# A minibinder against the helical face of Gp6

The binder covers a helical surface of the Gp6 protein from Bacillaceae, where a strip of leucine, isoleucine and alanine side chains runs between charged residues, several of them arginines. The binder is an 89-residue miniprotein that meets this surface with its first and third helices. All the structures and binding outcomes described here come from computation, and none has been measured.

Target sequence: MEELLTELKSRLRITWDDENKELERIIKRGKSYFLKLTGKAFSFSLDEWETELLLERCRYVYNNAADEFELNFRDELQRLILTVALEKRKENGEQTDTGLAE

Starting binder sequence: SDEFEEFAKETFYDIRDKIYESLGKLKKLLPDEEFNKKKKEYNILARRAKKYVKKDDFSEEEQKEFLDVLFDLILMLISFEDIVEEKQQ

Predicted structure:
Amino acid sequence: MEELLTELKSRLRITWDDENKELERIIKRGKSYFLKLTGKAFSFSLDEWETELLLERCRYVYNNAADEFELNFRDELQRLILTVALEKRKENGEQTDTGLAE
Amino acid sequence: SDEFEEFAKETFYDIRDKIYESLGKLKKLLPDEEFNKKKKEYNILARRAKKYVKKDDFSEEEQKEFLDVLFDLILMLISFEDIVEEKQQ
Repeated sequence: MEELLTELKSRLRITWDDENKELERIIKRGKSYFLKLTGKAFSFSLDEWETELLLERCRYVYNNAADEFELNFRDELQRLILTVALEKRKENGEQTDTGLAE
Repeated sequence: SDEFEEFAKETFYDIRDKIYESLGKLKKLLPDEEFNKKKKEYNILARRAKKYVKKDDFSEEEQKEFLDVLFDLILMLISFEDIVEEKQQ
């Protein structure tokens, strides 16, 4: 949380602390959004590409533009969903799928 | 590929089941007119998705179209869940 909050404030050019609770709420809701979207609870380490999507969503939400986020990042969100889903299929079906010449 | 198509079809059924659960809650929380509108919106997207659910051998264009409608269904599910959470507070 603290690392994400610091990074979000830097991207928004916010130097004051009065909004920290609101920003933390936006981050928490963003984590929930991506859990609902993909079914995966990401760690959101700063070096992960899904963390860029989280921070951009937070920026759009802060600017009252959450619907524009989904329009502008439609392809990236779809790729994230697919990536997670393919990871889950490999984990669940790897033994049976690799044994068949399909 | 066959693995991709099977995954996409399984994803549709998972989303559908969750949307059905959310619609059941919305029926109790919304006026009938609003609920019926939400149900109709789902049925429209679901009919688009069902073209691909029963189809074998997707072209690249058909795969993209199926993923597009699955994405819209996921967004609809999130929207329905958000309404349920608001009404239950």

In the starting model, binder helix 3 lays L67, F71, I74, L75 and I78 along the target, from L82 at one end to Y33, K36 and L37 at the other. Salt bridges flank this row, joining binder K64 to target D75, binder D68 and D72 to target R74, and binder D82 and E85 to target K36. Helix 1 contributes F7 and E10 near target R89. Each trial makes one or more substitutions in the template, meaning the best design so far, and is judged against it.

## The aromatic contacts and their surroundings

Trial 1 makes F7Y, which is predicted to be neutral. The binder's phenylalanine rests against target L82, A85 and R89, and the tyrosine keeps L82 and A85 but loses R89. The added hydroxyl finds no evident partner, and the starting design remains the template.

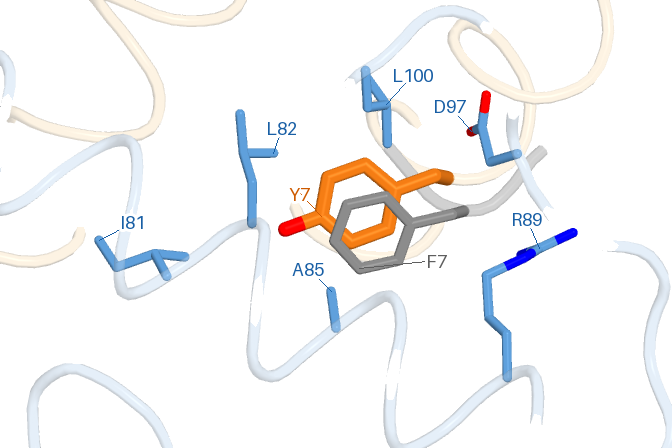
F7Y beside target L82, A85 and R89, with the old side chain in gray, the new one in orange and target residues in blue. Each close-up shows one of several predicted models, with close polar atoms joined by dashes; some don't hold up in repeat predictions, and the text doesn't count them.

Trial 2 combines F7Y with F71Y, and predicted binding is much weaker. Binder F71 normally sits in the middle of the interface among target R74, L77, Q78 and I81. With both tyrosines present, the binder cannot be placed reliably, so there are no new contacts to read. Since F7Y alone is neutral, suspicion falls on F71Y or on the combination.

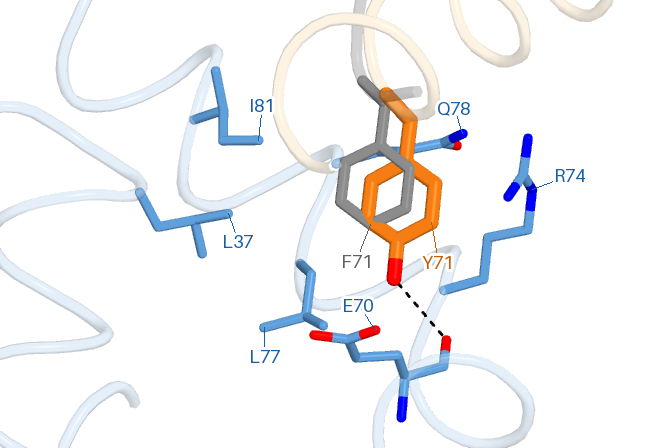
F71Y among target R74, L77, Q78 and I81.

In trial 3, F71Y together with L75V is predicted to be strongly deleterious. Binder L75 lies a helical turn from F71 and leans on target E70, which a shorter valine might struggle to reach. Again there is no trustworthy model of the complex. F71Y is the substitution shared with the previous trial, although this pair cannot separate its effect from the valine's.

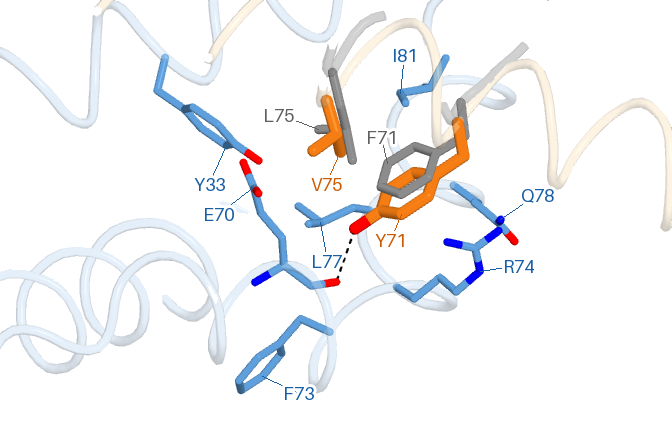
F71Y and L75V with target E70, R74, L77, Q78 and I81.

Trial 4 introduces S79R, and predicted binding is stronger. Neither the serine nor the arginine at this helix 3 position makes a persistent contact with the target, so the contacts do not explain the gain. Arginine generally favors a helix more than serine does, which may contribute. S79R enters the template.

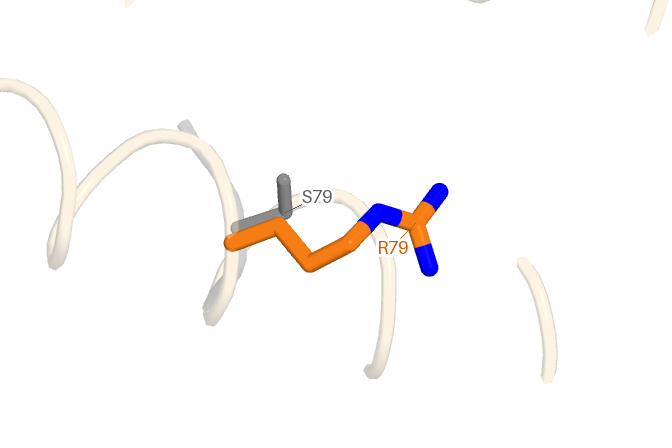
S79R on the binder, with no target residue near enough to be drawn.

Trial 5 pairs F71W with D82Q and gives far weaker predicted binding. In the template, binder F71 lies against target R74, L77, Q78 and I81, while binder D82 forms a salt bridge with target K36. The variant has no dependable bound arrangement. Tryptophan may be too bulky for its site, and glutamine lacks the charge that pairs with the lysine, but the loss cannot be assigned to either.

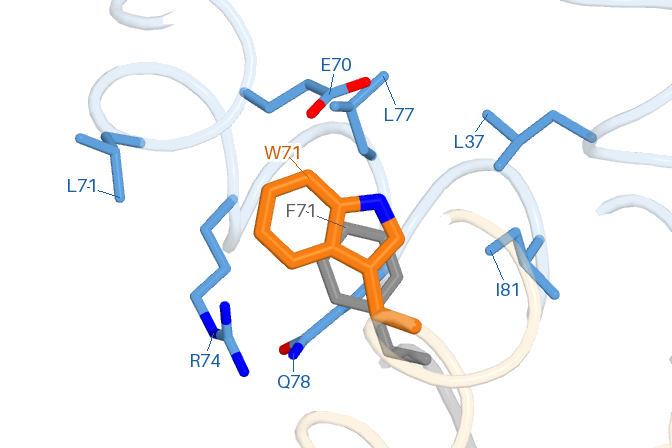
F71W surrounded by target L37, E70, R74, L77, Q78 and I81.

Trial 6 makes F71Y alone, and it is predicted to be strongly deleterious. The phenylalanine's packing against target R74, L77, Q78 and I81 gives way to an uncertain placement of the whole binder. In this template, then, a single added hydroxyl is enough to upset the model. A buried hydroxyl needs both room and a hydrogen-bond partner, and it may not find them in this sequence context.

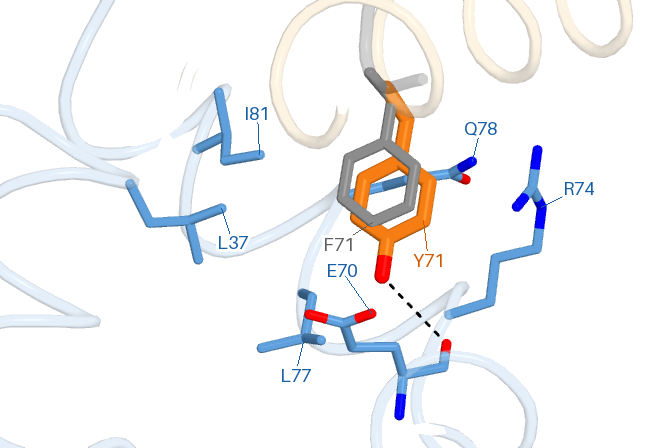
F71Y with target E70, R74, L77, Q78 and I81.

## Helix 1 and the flanking arginines

Trial 7 brings in F7A and Y13I, a pair predicted to be beneficial. In the current template, binder F7 touches target A85 and R89, whereas the alanine sits against A85 and L86. Binder position 13 has no lasting target contact before or after. Elsewhere, binder E6 and E10 gain packing against target R89, and binder K64 gains a salt bridge to target D75. Removing the ring may let helix 1 settle differently, but Y13I could also matter through the binder's own fold. Both are carried forward.

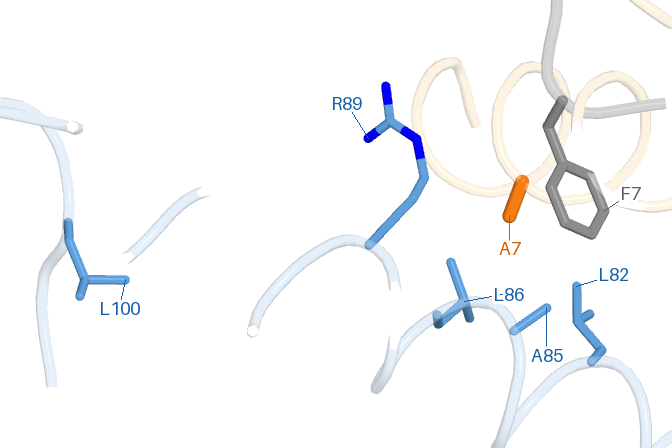
F7A facing target L82, A85, L86 and R89.

With E10D in trial 8, predicted binding is essentially unchanged. The binder's glutamate both lies along target R89 and pairs with its charge, while the shorter aspartate keeps only the salt bridge. The extra packing therefore seems to count for little. The template retains E10.

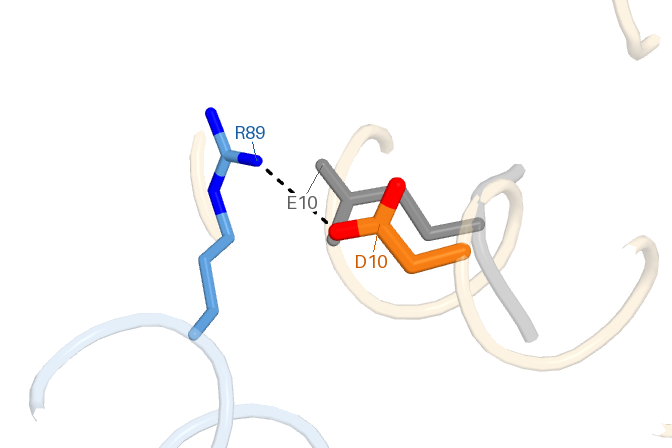
E10D next to target R89.

Trial 9, D72G on helix 3, is predicted to be neutral. Glycine gives up the aspartate's salt bridge to target R74. The model also loses the bridge from binder K64 to target D75 and a backbone hydrogen bond between binder D68 and target R74. These polar contacts appear dispensable, perhaps because water competes well for such groups. D72 stays in the template.

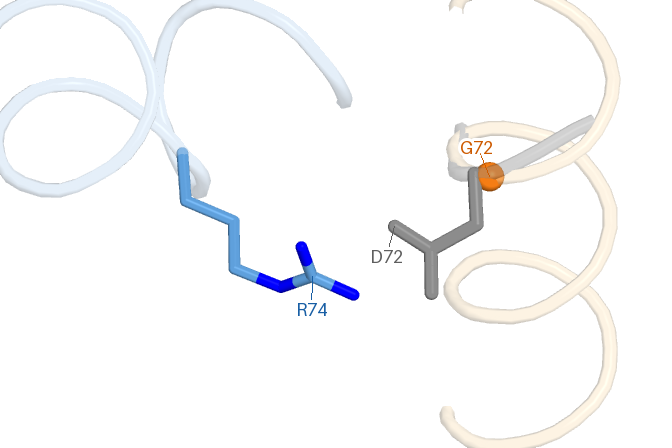
D72G next to target R74.

Trial 10 makes F4E near the start of helix 1, and predicted binding strengthens. The phenylalanine touches target L82, and the glutamate reaches both L82 and L86. Its methylene groups can lie against the leucines while its carboxylate stays exposed, and the nearby positive charge of target R79 plausibly suits an acid. F4E joins the template.

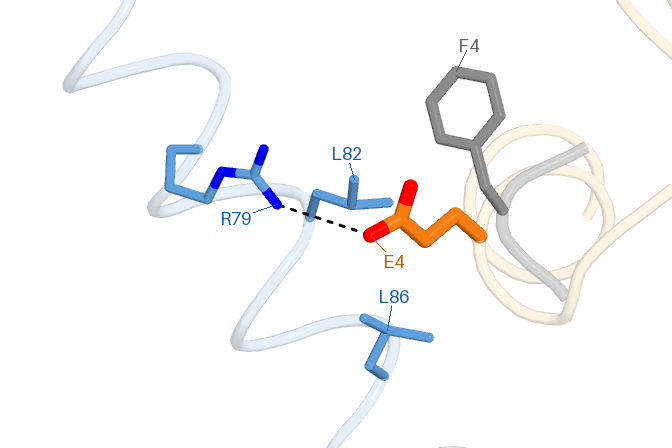
F4E near target R79, L82 and L86.

## Along helix 3 and out to the rim

Trial 11 combines L67M with F71Y, and the pair is predicted to be beneficial. Binder L67 only grazes target Q78 and L82, whereas the longer, more flexible methionine packs against both. The tyrosine keeps the ring's contacts with target R74, L77 and Q78, loses I81, and forms a hydrogen bond to the backbone of target E70. Both substitutions are kept.

This is the same tyrosine that is so costly in trial 6, now with a partner for its hydroxyl. Methionine, one turn away, may allow the ring to take up a suitable position. However, the template has also acquired F7A, Y13I and F4E since then, and L67M is not tested alone here, so neither the tolerance of tyrosine nor the gain can be credited to one substitution.

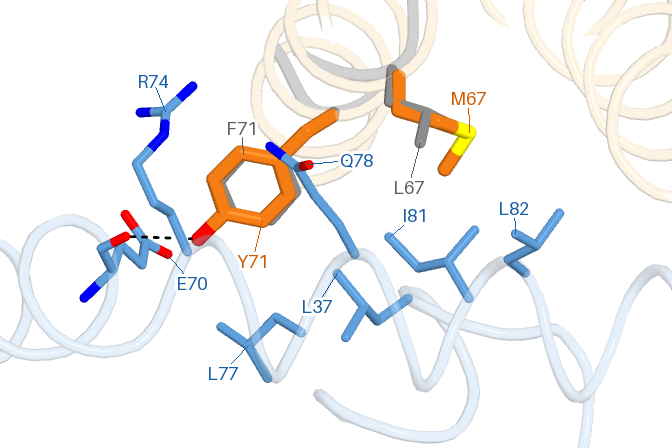
L67M and F71Y against target E70, R74, L77, Q78, I81 and L82.

In trial 12, D68N and I78V leave predicted binding about where it was. Binder D68 has a salt bridge to target R74 and a hydrogen bond to target Q78. Asparagine loses the charge but hydrogen-bonds to both and lies against the arginine. At binder position 78, valine keeps target Y33 and K36 but no longer reaches L37. Around them, binder Y71 gains contact with target I81, binder R79 pairs with target E70, and binder E81 meets target K36, while the bridge from binder K64 to target D75 disappears. The gains and losses may roughly cancel, and the template is unchanged.

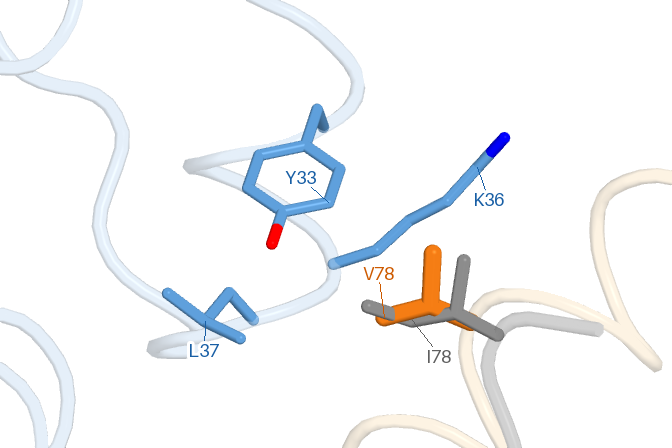
I78V beside target Y33, K36 and L37.

Trial 13 makes L77K, with a neutral predicted effect. The binder's leucine has no consistent contact with the target, while the lysine reaches the backbone of target K36 and forms a hydrogen bond. Tethering a long, flexible side chain at the rim may cost about as much as the bond returns. The substitution is not carried forward.

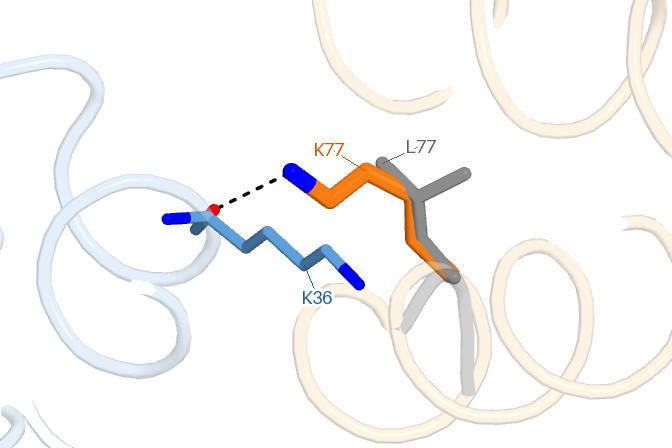
Binder L77K near target K36.

Trial 14 puts E10D and I78V together, and they are predicted to be neutral. As before, the aspartate holds the salt bridge to target R89 without the glutamate's packing, and the valine keeps target Y33 and K36 while losing L37. Binder Y71 picks up target I81, and binder E81 picks up target K36. Both ends of the interface seem to tolerate a slightly shorter side chain, and the template stays as it is.

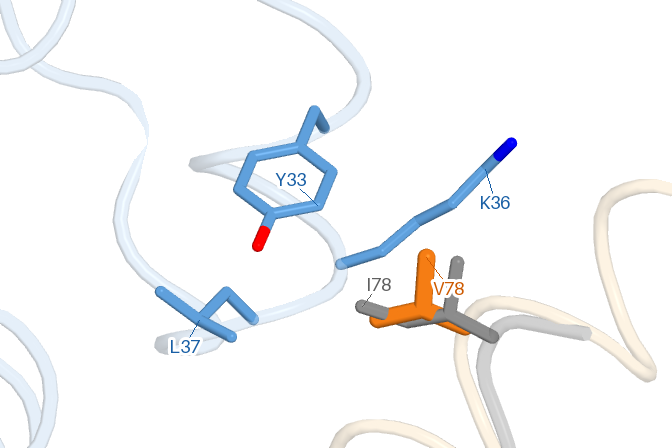
I78V with target Y33, K36 and L37.

In trial 15, I78V on its own makes no appreciable difference to predicted binding. The contact with target L37 is again lost and those with Y33 and K36 remain, while binder A7 gains target R89 and binder Y71 gains target I81. Binder I74 also covers target L37 in the template, which may be why the missing methyl group matters little. The template keeps I78.

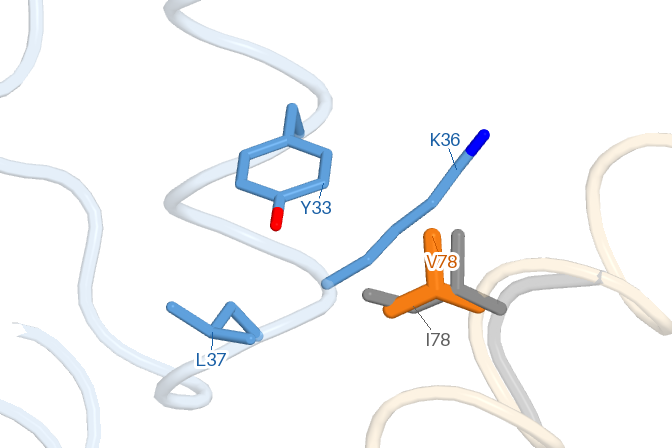
I78V facing the target patch of Y33, K36 and L37.

Trial 16 makes E3D and Y71D, and predicted binding is much weaker. Binder E3 only brushes target L86 and R89, and its replacement forms a salt bridge with R89. At binder position 71, aspartate pairs with target R74 and still touches Q78, but loses the packing against target R74 and L77 and the hydrogen bond to the E70 backbone. Exchanging a central ring for a small charged group is the likelier cause, although the two substitutions are not separated. The new salt bridges do not compensate, and neither change is kept.

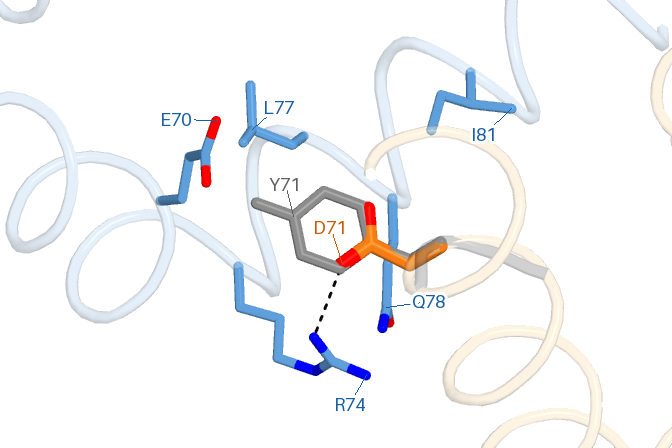
Y71D among target E70, R74, L77, Q78 and I81.

Trial 17, D14A on helix 1, is predicted to be neutral. Neither side chain engages the target in a sustained way, and the only new contact is between binder A7 and target R89. The position seems to lie outside the working interface, and the template retains D14.

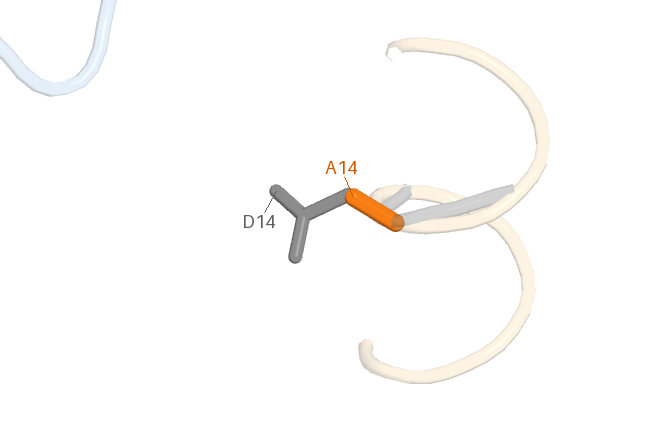
D14A on the binder, with no target residue close enough to appear.

## The interface as a whole

The best design is the one from trial 11, which carries F4E, F7A, Y13I, L67M, F71Y and S79R. Its predicted binding is much stronger than that of the starting design, and its interface is modelled with confidence.

Final binder sequence: SDEEEEAAKETFIDIRDKIYESLGKLKKLLPDEEFNKKKKEYNILARRAKKYVKKDDFSEEEQKEFMDVLYDLILMLIRFEDIVEEKQQ

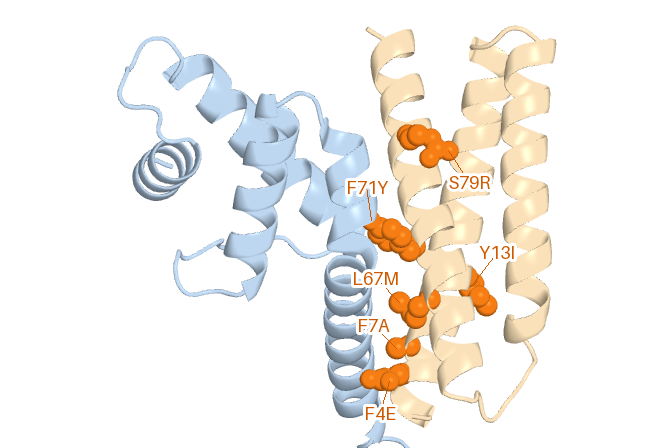
The whole final complex, with the target in pale blue, the binder in pale orange and the side chains that differ from the start as orange spheres.

The predictions favor a largely hydrophobic row on binder helix 3, made of M67, Y71, I74, L75 and I78, with valine an acceptable alternative at 78. Position 71 appears the most sensitive, and it suits a six-membered aromatic ring set among target R74, L77 and Q78. Phenylalanine serves in the earlier templates, while tyrosine is favored only in the later background that includes M67. Tryptophan and aspartate are best avoided there, though each is seen only alongside another substitution.

On helix 1, the predictions favor glutamate at 4, which in the final model lies on target L82 and L86 and forms a salt bridge with target R79. They also favor alanine at 7 together with isoleucine at 13, and accept either acid at 10 opposite target R89. Arginine at binder position 79 helps without a clear interface explanation.

Around the hydrophobic row, the favored design matches charges, with binder K64 against target D75, binder D68 against target R74, and binder D82 and E85 against target K36. The charge at binder position 68 or 72 can be given up with little predicted cost, and an extra hydrogen bond at the rim brings no clear gain. The predictions therefore favor preserving the central packing over trading it for more polar contacts.